The site on this DUF5659 domain-containing protein from Chlamydiia poses a mixed chemical problem. An acidic loop, with a leucine and a tyrosine among its carboxylates, adjoins strands offering both hydrophobic side chains and backbone hydrogen bonds. An antibody Fv has to cover the greasy parts without leaving polar groups buried and unpaired.

Target: MKNDFKIIISSDLDYEDLCAEIYFDNQFVAILTQEKGFENLLIEIYPPENKKSWLFKFSEFENILKKAKEKLWEMQKK

Starting Fv: VH: EVQLVESGGGLIQPGGSLRLSCAASGFTLSSSRISWVRQAPGKGLEWVSVIFSDGSTDYADSVKGRFTISRDNSKNTLYLQMSSLRAEDTAVYYCARDHRPKQAYWGQGTMVTVSS VL: DIQMTQSPFTLSASVGDRVTITCRASQSIDGSLNWYQQKPGKAPKLLIYAAFTLQSGVPSRFSGSESGTDFTLTISSLQPEDFATYYCQQRFLLPRTFGQGTKVEIK

The predicted pose of the binder on its target:
Amino acid sequence: MKNDFKIIISSDLDYEDLCAEIYFDNQFVAILTQEKGFENLLIEIYPPENKKSWLFKFSEFENILKKAKEKLWEMQKK
Amino acid sequence: EVQLVESGGGLIQPGGSLRLSCAASGFTLSSSRISWVRQAPGKGLEWVSVIFSDGSTDYADSVKGRFTISRDNSKNTLYLQMSSLRAEDTAVYYCARDHRPKQAYWGQGTMVTVSS
Amino acid sequence: DIQMTQSPFTLSASVGDRVTITCRASQSIDGSLNWYQQKPGKAPKLLIYAAFTLQSGVPSRFSGSESGTDFTLTISSLQPEDFATYYCQQRFLLPRTFGQGTKVEIK
């Protein structure tokens, strides 16, 4: 099965904040964290398991980062 | 690499107190969220308490006011102070580190039996 | 708190059978769900995270799926080593809660 990007919201490991996890093809790619506040999001990026590096279309990766930030904001208003 | 080792379990009478320890290695406790999870004999897993990297804590309603989670960063050790123990607190107690996705680590557990 | 309701409680199956275990969340958890395997006398072992993703070293006969608030763990061809109790756990909000467990017994 081949999937595009997926964003999953979870609770933060280290703080009482939400995180946004980014997946591609059901593999963990990155997580956005809020320990420096929402305006100063940090991103941790992880290597793929079966290859040397991720290869993404620039516009698709740019868009998923934007969507992940938007989803994180919307979810923490609840 | 990451290891969690629980200790301090035993047999205690109702109303008694007991302190559990969880020795951590392969990471620094002060930088990680760690929780206690218990399992009564023949039953499922129940979350008990968590301590966050900033030192704040949270508890299950069933143990609020009776249990206190804490840590000693100099010993890299997590504690669960249990008081006013009841028969329903009888369980294997695990410490667990729920870090980033795919990084879920558990200790071997320590048995607490609350019985007359 | 988010309730996780597992079914069935107990399942008997033969080696080679397809086994399906269901977990239902009491609210949306955005796919933030783990599956664990626990054998007697052992701590739980992570099988699947984020509803779909296999942990490193987990055989491909294990798979996960999601439909709304319903999550499924499937073992495509049951092996003798798969005798165990399986738990789901939501990671969406605190406290992180578990399903009641499903004991898989080999006939």
């Amino acid at each position: 099965m081949k999937n595009d990007f997926k964003i999953i919201i979870s609770s933060d490991l280290d703080y009482e904040d939400l995180c946004a996890e980014i997946y591609f093809d059901n593999q963990f790619v990155a997580i956005l964290t809020q320990e420096k506040g929402f305006e100063n999001l940090l991103i941790e990026i992880y290597p793929p398991e079966n290859k040397k590096s991720w290869l993404f279309k620039f516009s698709e990766f740019e868009n998923i980062l934007k969507k992940a930030k938007e989803k994180l904001w919307e979810m923490q208003k609840k | 690499e990451v290891q969690l080792v629980e200790s301090g379990g035993g047999l205690i009478q109702p109303g008694g107190s007991l302190r559990l320890s969880c020795a951590a290695s392969g990471f620094t406790l002060s930088s990680s969220r760690i929780s206690w999870v218990r399992q009564a004999p023949g039953k499922g897993l129940e979350w008990v308490s968590v301590i966050f990297s900033d030192g704040s804590t949270d508890y299950a309603d069933s143990v609020k006011g009776r249990f206190t989670i804490s840590r000693d960063n100099s010993k890299n050790t997590l504690y669960l102070q249990m008081s006013s123990l009841r028969a329903e607190d009888t369980a294997v107690y695990y410490c667990a580190r729920d870090h980033r996705p795919k990084q879920a680590y558990w200790g071997q557990g320590t048995m607490v039996t609350v019985s007359s | 708190d988010i309730q996780m309701t597992q079914s069935p409680f107990t399942l008997s199956a033969s080696v080679g059978d397809r086994v399906t275990i269901t977990c239902r969340a009491s609210q949306s958890i955005d796919g933030s769900l783990n599956w664990y395997q626990q054998k007697p006398g052992k701590a739980p072992k992570l099988l699947i995270y984020a509803a779909f993703t296999l942990q490193s070293g987990v055989p491909s006969r294990f798979s996960g799926s999601e439909s709304g608030t319903d999550f499924t763990l499937t073992i495509s061809s049951l092996q003798p080593e798969d005798f165990a109790t399986y738990y789901c756990q939501q990671r969406f909000l605190l406290p992180r809660t578990f399903g009641q467990g499903t004991k898989v017994e080999i006939k």

All structures and binding effects here are computed, and would need confirming by experiment. Numbering is sequential along each chain; antibody residues are marked heavy or light, and the rest are the target's.

## Step 1: Heavy 31 and 54

Heavy S31G with heavy D54E likely leaves complex formation unaffected. A glancing contact with Asp14 passes from heavy Ser31 to heavy Glu54, while heavy Arg33 loses a hydrogen bond and heavy Phe52 leaves Glu16. The starting design remains the baseline.

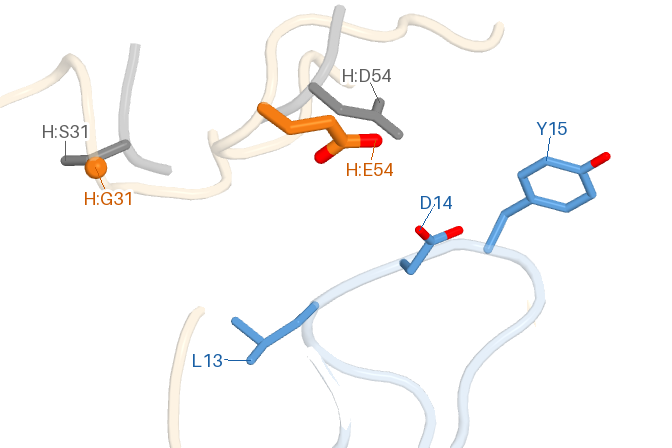
Heavy D54E and S31G beside Leu13, Asp14 and Tyr15, with old side chains gray, new ones orange and target residues blue. In every panel, a dashed line is a polar contact in that particular model; a bond that most other predictions lack is treated as absent in the text.

## Step 2: Heavy 52

With heavy F52L applied, binding is presumably maintained. The phenylalanine rests on Glu16, whereas leucine only grazes Leu13, so the ring seems dispensable in this setting. The baseline stands.

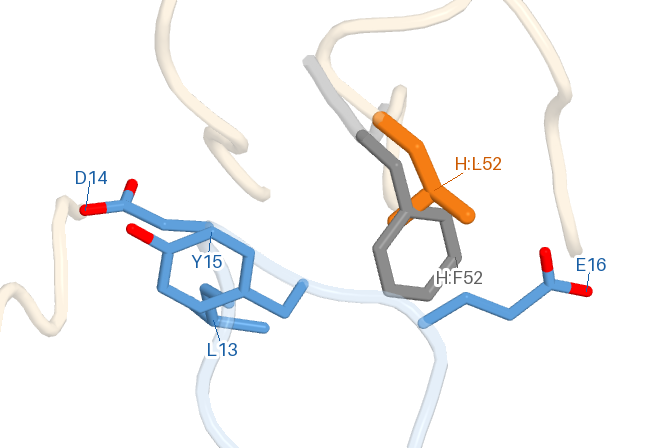
Heavy F52L beside the target loop from Leu13 to Glu16.

## Step 3: Light 32

The swap light S32T loosens the predicted grip and is dropped. Threonine's extra methyl turns marginal contacts into packing against Ile8 and Ser10, but the heavy chain loses contacts with Leu13, Asp14 and Glu16. Added bulk under one chain may unseat the other.

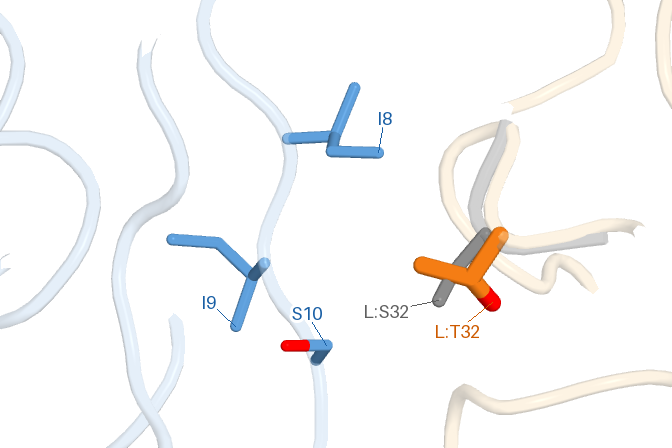
Light S32T beside Ile8, Ile9 and Ser10.

## Step 4: Heavy 53

The model says heavy S53K strengthens the interface, making this the new baseline. Serine hydrogen-bonds to the Asp14 backbone; lysine instead lies against Tyr15 and hydrogen-bonds to it. A long aliphatic stem with a polar tip plausibly suits tyrosine's ring and hydroxyl.

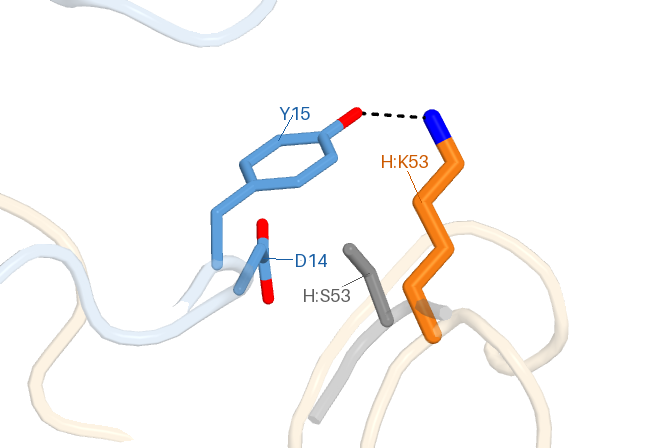
Heavy S53K with Asp14 and Tyr15.

## Step 5: Heavy 97

For heavy R97K, the computed call is worse. Arginine leans on Leu13, but lysine finds no lasting partner, and hydrogen bonds from heavy Arg33 and heavy Lys53 disappear too. Charge is conserved, so reach or shape probably matters, and arginine stays.

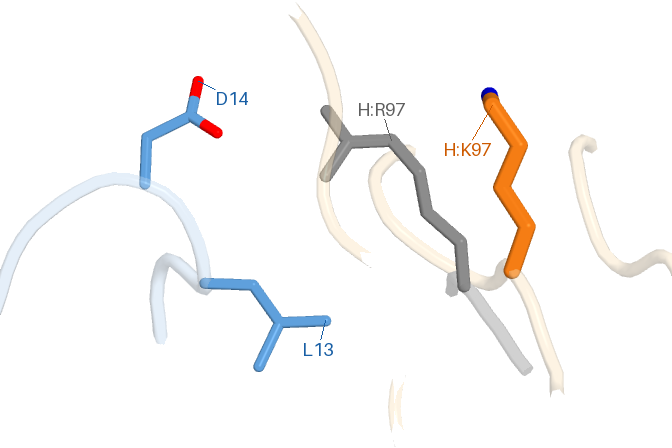
Heavy R97K near Leu13 and Asp14.

## Step 6: Heavy 101

Heavy P101L likely disfavors complex formation, by a wide margin. Proline sits against Glu21 and Phe28; leucine keeps Phe28 and trades Glu21 for Tyr46. Elsewhere the light chain gains hydrogen bonds, but contacts with Ser11, Asp14 and Tyr15 are lost. Proline, which is retained, may hold CDR-H3 in a useful shape.

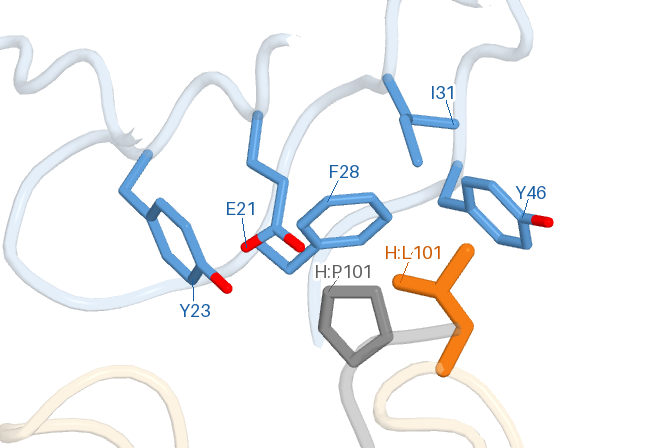
Heavy P101L among Glu21, Phe28 and Tyr46.

## Step 7: Heavy 33, 54 and 98, light 91

With heavy R33G, D54T and D98T and light R91Y applied, binding is presumably enhanced, and all four enter the baseline. Heavy Gly33 gives up arginine's hold on Leu13 but keeps the backbone hydrogen bond to Asp14. Heavy Val50 and heavy Phe52 now close on Leu13, perhaps using the vacated space. Heavy Thr54 gains Tyr15, while heavy Thr98 has no stable contact.

Light Tyr91 exchanges a salt bridge with Glu21 for packing on Ser10, preserving the backbone bonds to Ser11. No single swap can take the credit.

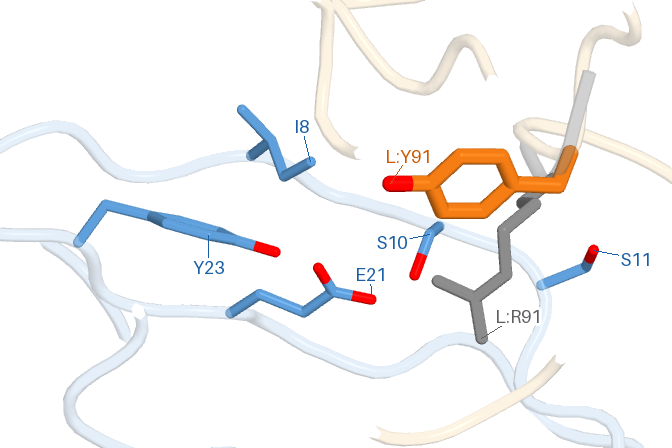
Light R91Y with Ser10, Ser11 and Glu21.

## Step 8: Heavy 33 and 56, light 31 and 91

The binder is altered by heavy G33S and S56F and light G31P and Y91F. Its modelled grip is much looser, and the set is discarded. Heavy Ser33 adds hydrogen bonds to Leu13 and Asp14, heavy Phe56 replaces a hydrogen bond to Glu16 with packing, light Pro31 settles on Ile8, and light Phe91 keeps tyrosine's contacts. However, light Asp30 and light Phe92 both come off Met75. That loss may contribute, but the culprit cannot be isolated.

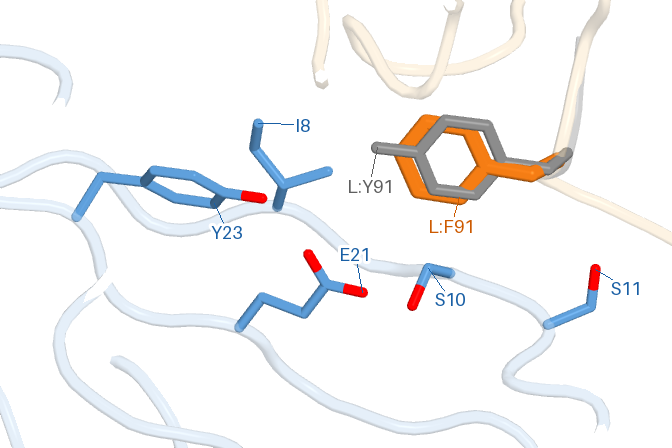
Light Y91F with Ile8, Ser10 and Ser11.

## Step 9: Heavy 35 and 53, light 93 and 96

The model has heavy S35N and K53D with light L93P and R96M weakening the interface greatly, so none is kept. Heavy Asp53 loses the hydrogen bond to Tyr15 and brings negative charge near Glu35. Light Met96 still touches Leu13 but lacks arginine's hydrogen bonds to Ser11. The other two swaps shed only faint contacts. Repulsion and lost hydrogen bonds are both plausible causes.

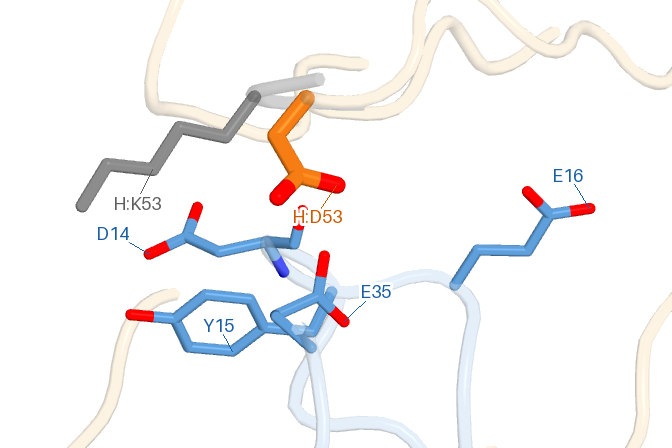
Heavy K53D near Asp14, Tyr15 and Glu35.

## Step 10: Heavy 33

Heavy G33N draws a prediction of far worse binding, and glycine stays. Asparagine contacts Leu13 and Asp14 itself, but the backbone bond to Asp14 goes, and heavy Val50 and heavy Phe52 lose Leu13. This lone swap suggests that a side chain here obstructs better packing by its neighbors.

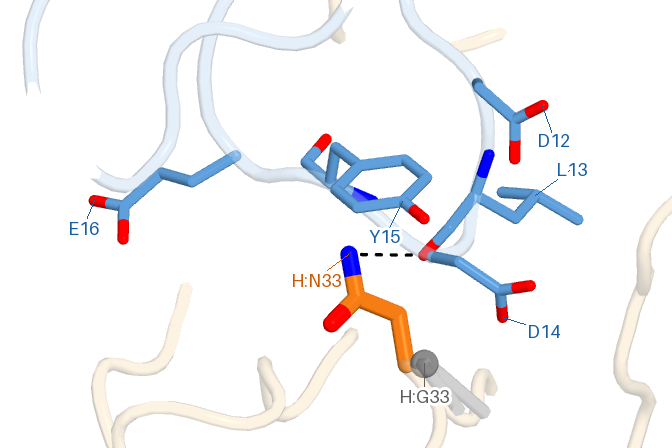
Heavy G33N beside the loop from Asp12 to Glu16.

## Step 11: Heavy 99, light 30

Heavy H99K with light D30S likely favors complex formation, and both join the baseline. Light Ser30 forfeits the salt bridge with Lys71 and shifts its packing from Ile8 to Ile9, keeping Met75 and the hydrogen bond to the Ile9 backbone. Light Leu93 gains Leu18. Neither residue at heavy 99 holds a contact, so the contacts explain little. Both swaps make the Fv more positive, which may suit an acidic site.

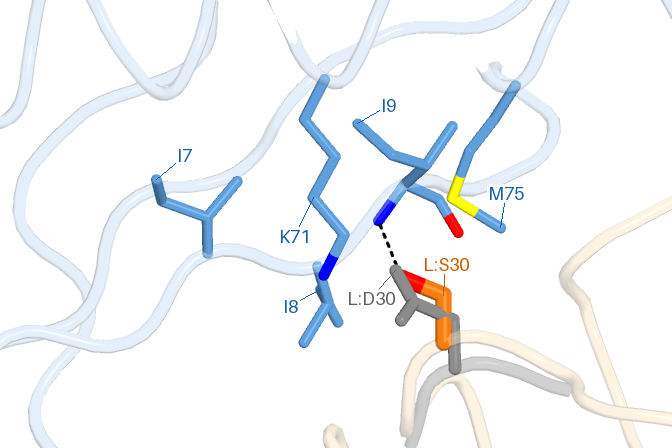
Light D30S with Ile8, Ile9, Lys71 and Met75.

## Step 12: Histidine at heavy 52

With heavy F52H in place, binding is expected to be maintained. Histidine covers the same stretch as phenylalanine, Leu13 to Glu16, and adds hydrogen bonds to the Leu13 and Tyr15 backbone. These may only repay the cost of desolvating a polar ring. The baseline is unchanged.

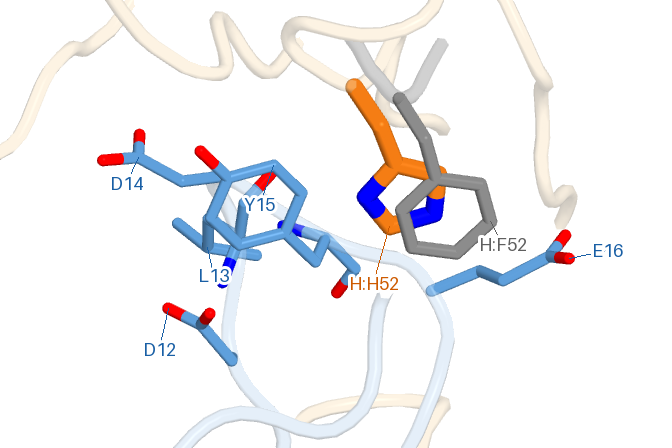
Heavy F52H along the loop from Asp12 to Glu16.

## Step 13: Proline at heavy 52

The binder takes heavy F52P, and its predicted grip loosens. Broad coverage of the loop shrinks to a brush with Leu13, and heavy Lys53 loses Tyr15 as its backbone bond moves from Asp14 to Leu13. Since leucine is tolerated in the starting design, backbone distortion may matter as well as the missing aromatic ring. Phenylalanine stays.

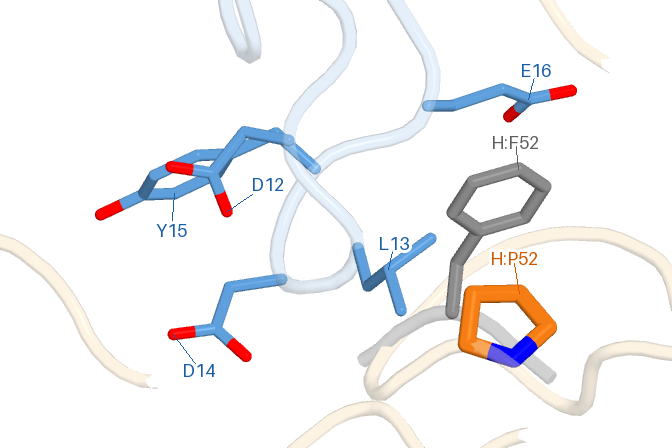
Heavy F52P beside Leu13, Asp14, Tyr15 and Glu16.

## Step 14: Light 49

The model says light Y49H leaves the interface about as strong. This framework position keeps its packing against Tyr23 and gains a hydrogen bond to it, while light Arg96 loses one to Ser11. The effects may cancel, and the swap is not adopted.

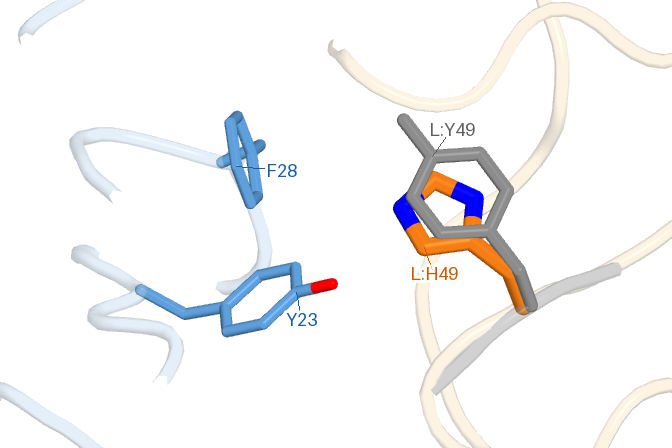
Light Y49H with Tyr23 and Phe28.

## Step 15: Light 92

For light F92Y, the computed call is no real difference. Both rings lie on Ile9 and Met75, with the same backbone pairing to Ser11. The hydroxyl finds no target partner, and the baseline holds.

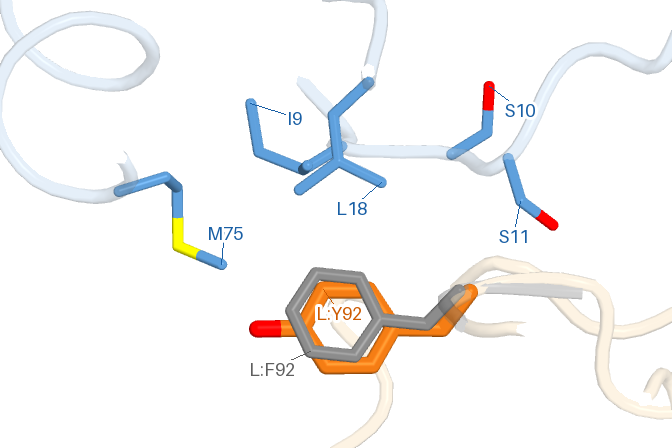
Light F92Y among Ile9, Ser11 and Met75.

## Step 16: Heavy 56

Heavy S56F likely leaves complex formation unaffected and is not carried forward. Phenylalanine keeps serine's packing on Glu16 without the hydrogen bond, and light Tyr91 slips off Ile8. This swap alone therefore probably does not explain step 8, although the baseline differs.

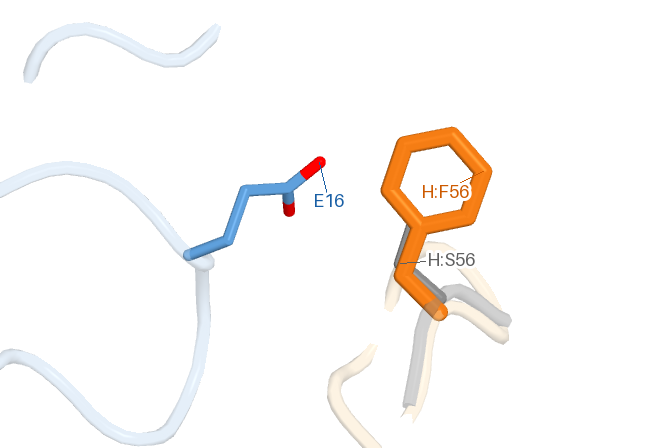
Heavy S56F beside Glu16.

## The resulting design

The best design is the baseline from step 11, predicted to bind far better than the start. It carries heavy R33G, S53K, D54T, D98T and H99K, with light D30S and R91Y.

Final Fv: VH: EVQLVESGGGLIQPGGSLRLSCAASGFTLSSSGISWVRQAPGKGLEWVSVIFKTGSTDYADSVKGRFTISRDNSKNTLYLQMSSLRAEDTAVYYCARTKRPKQAYWGQGTMVTVSS VL: DIQMTQSPFTLSASVGDRVTITCRASQSISGSLNWYQQKPGKAPKLLIYAAFTLQSGVPSRFSGSESGTDFTLTISSLQPEDFATYYCQQYFLLPRTFGQGTKVEIK

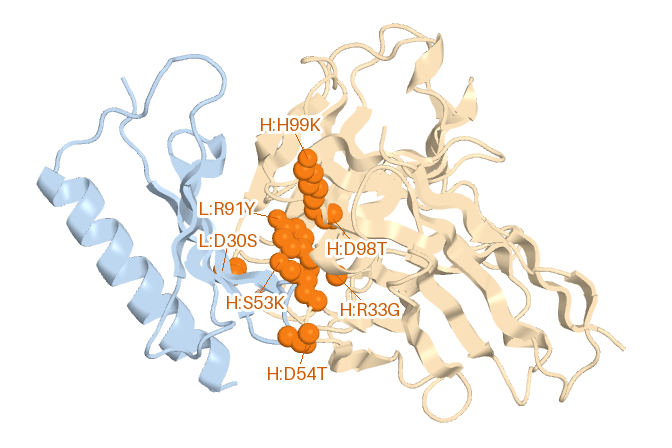
The whole final complex, with the target pale blue, the binder pale orange and side chains that differ from the start as orange spheres.

## What this target wants

At the acidic loop, the predictions favor leaving room with heavy Gly33, so that heavy Val50 and a ring at heavy 52 can cover Leu13. They favor a long, positive side chain at heavy 53 against Tyr15, and keeping heavy Arg97. Heavy Pro101 rests on Phe28 and Tyr46, flanked by heavy Arg100 and heavy Lys102, which pair with target carboxylates.

Along the strand, the favored design has small polar residues at light 30 and 32 bonding to the Ile9 backbone. Aromatics at light 91 and 92 cover Ile8, Ile9 and nearby Met75, while their backbones and light Arg96 hydrogen-bond to Ser11.

The predictions argue against added bulk at heavy 33 or light 32, proline at heavy 52, leucine at heavy 101 and, less certainly, an acid at heavy 53. An extra local contact tends not to pay when it displaces those made by neighboring residues.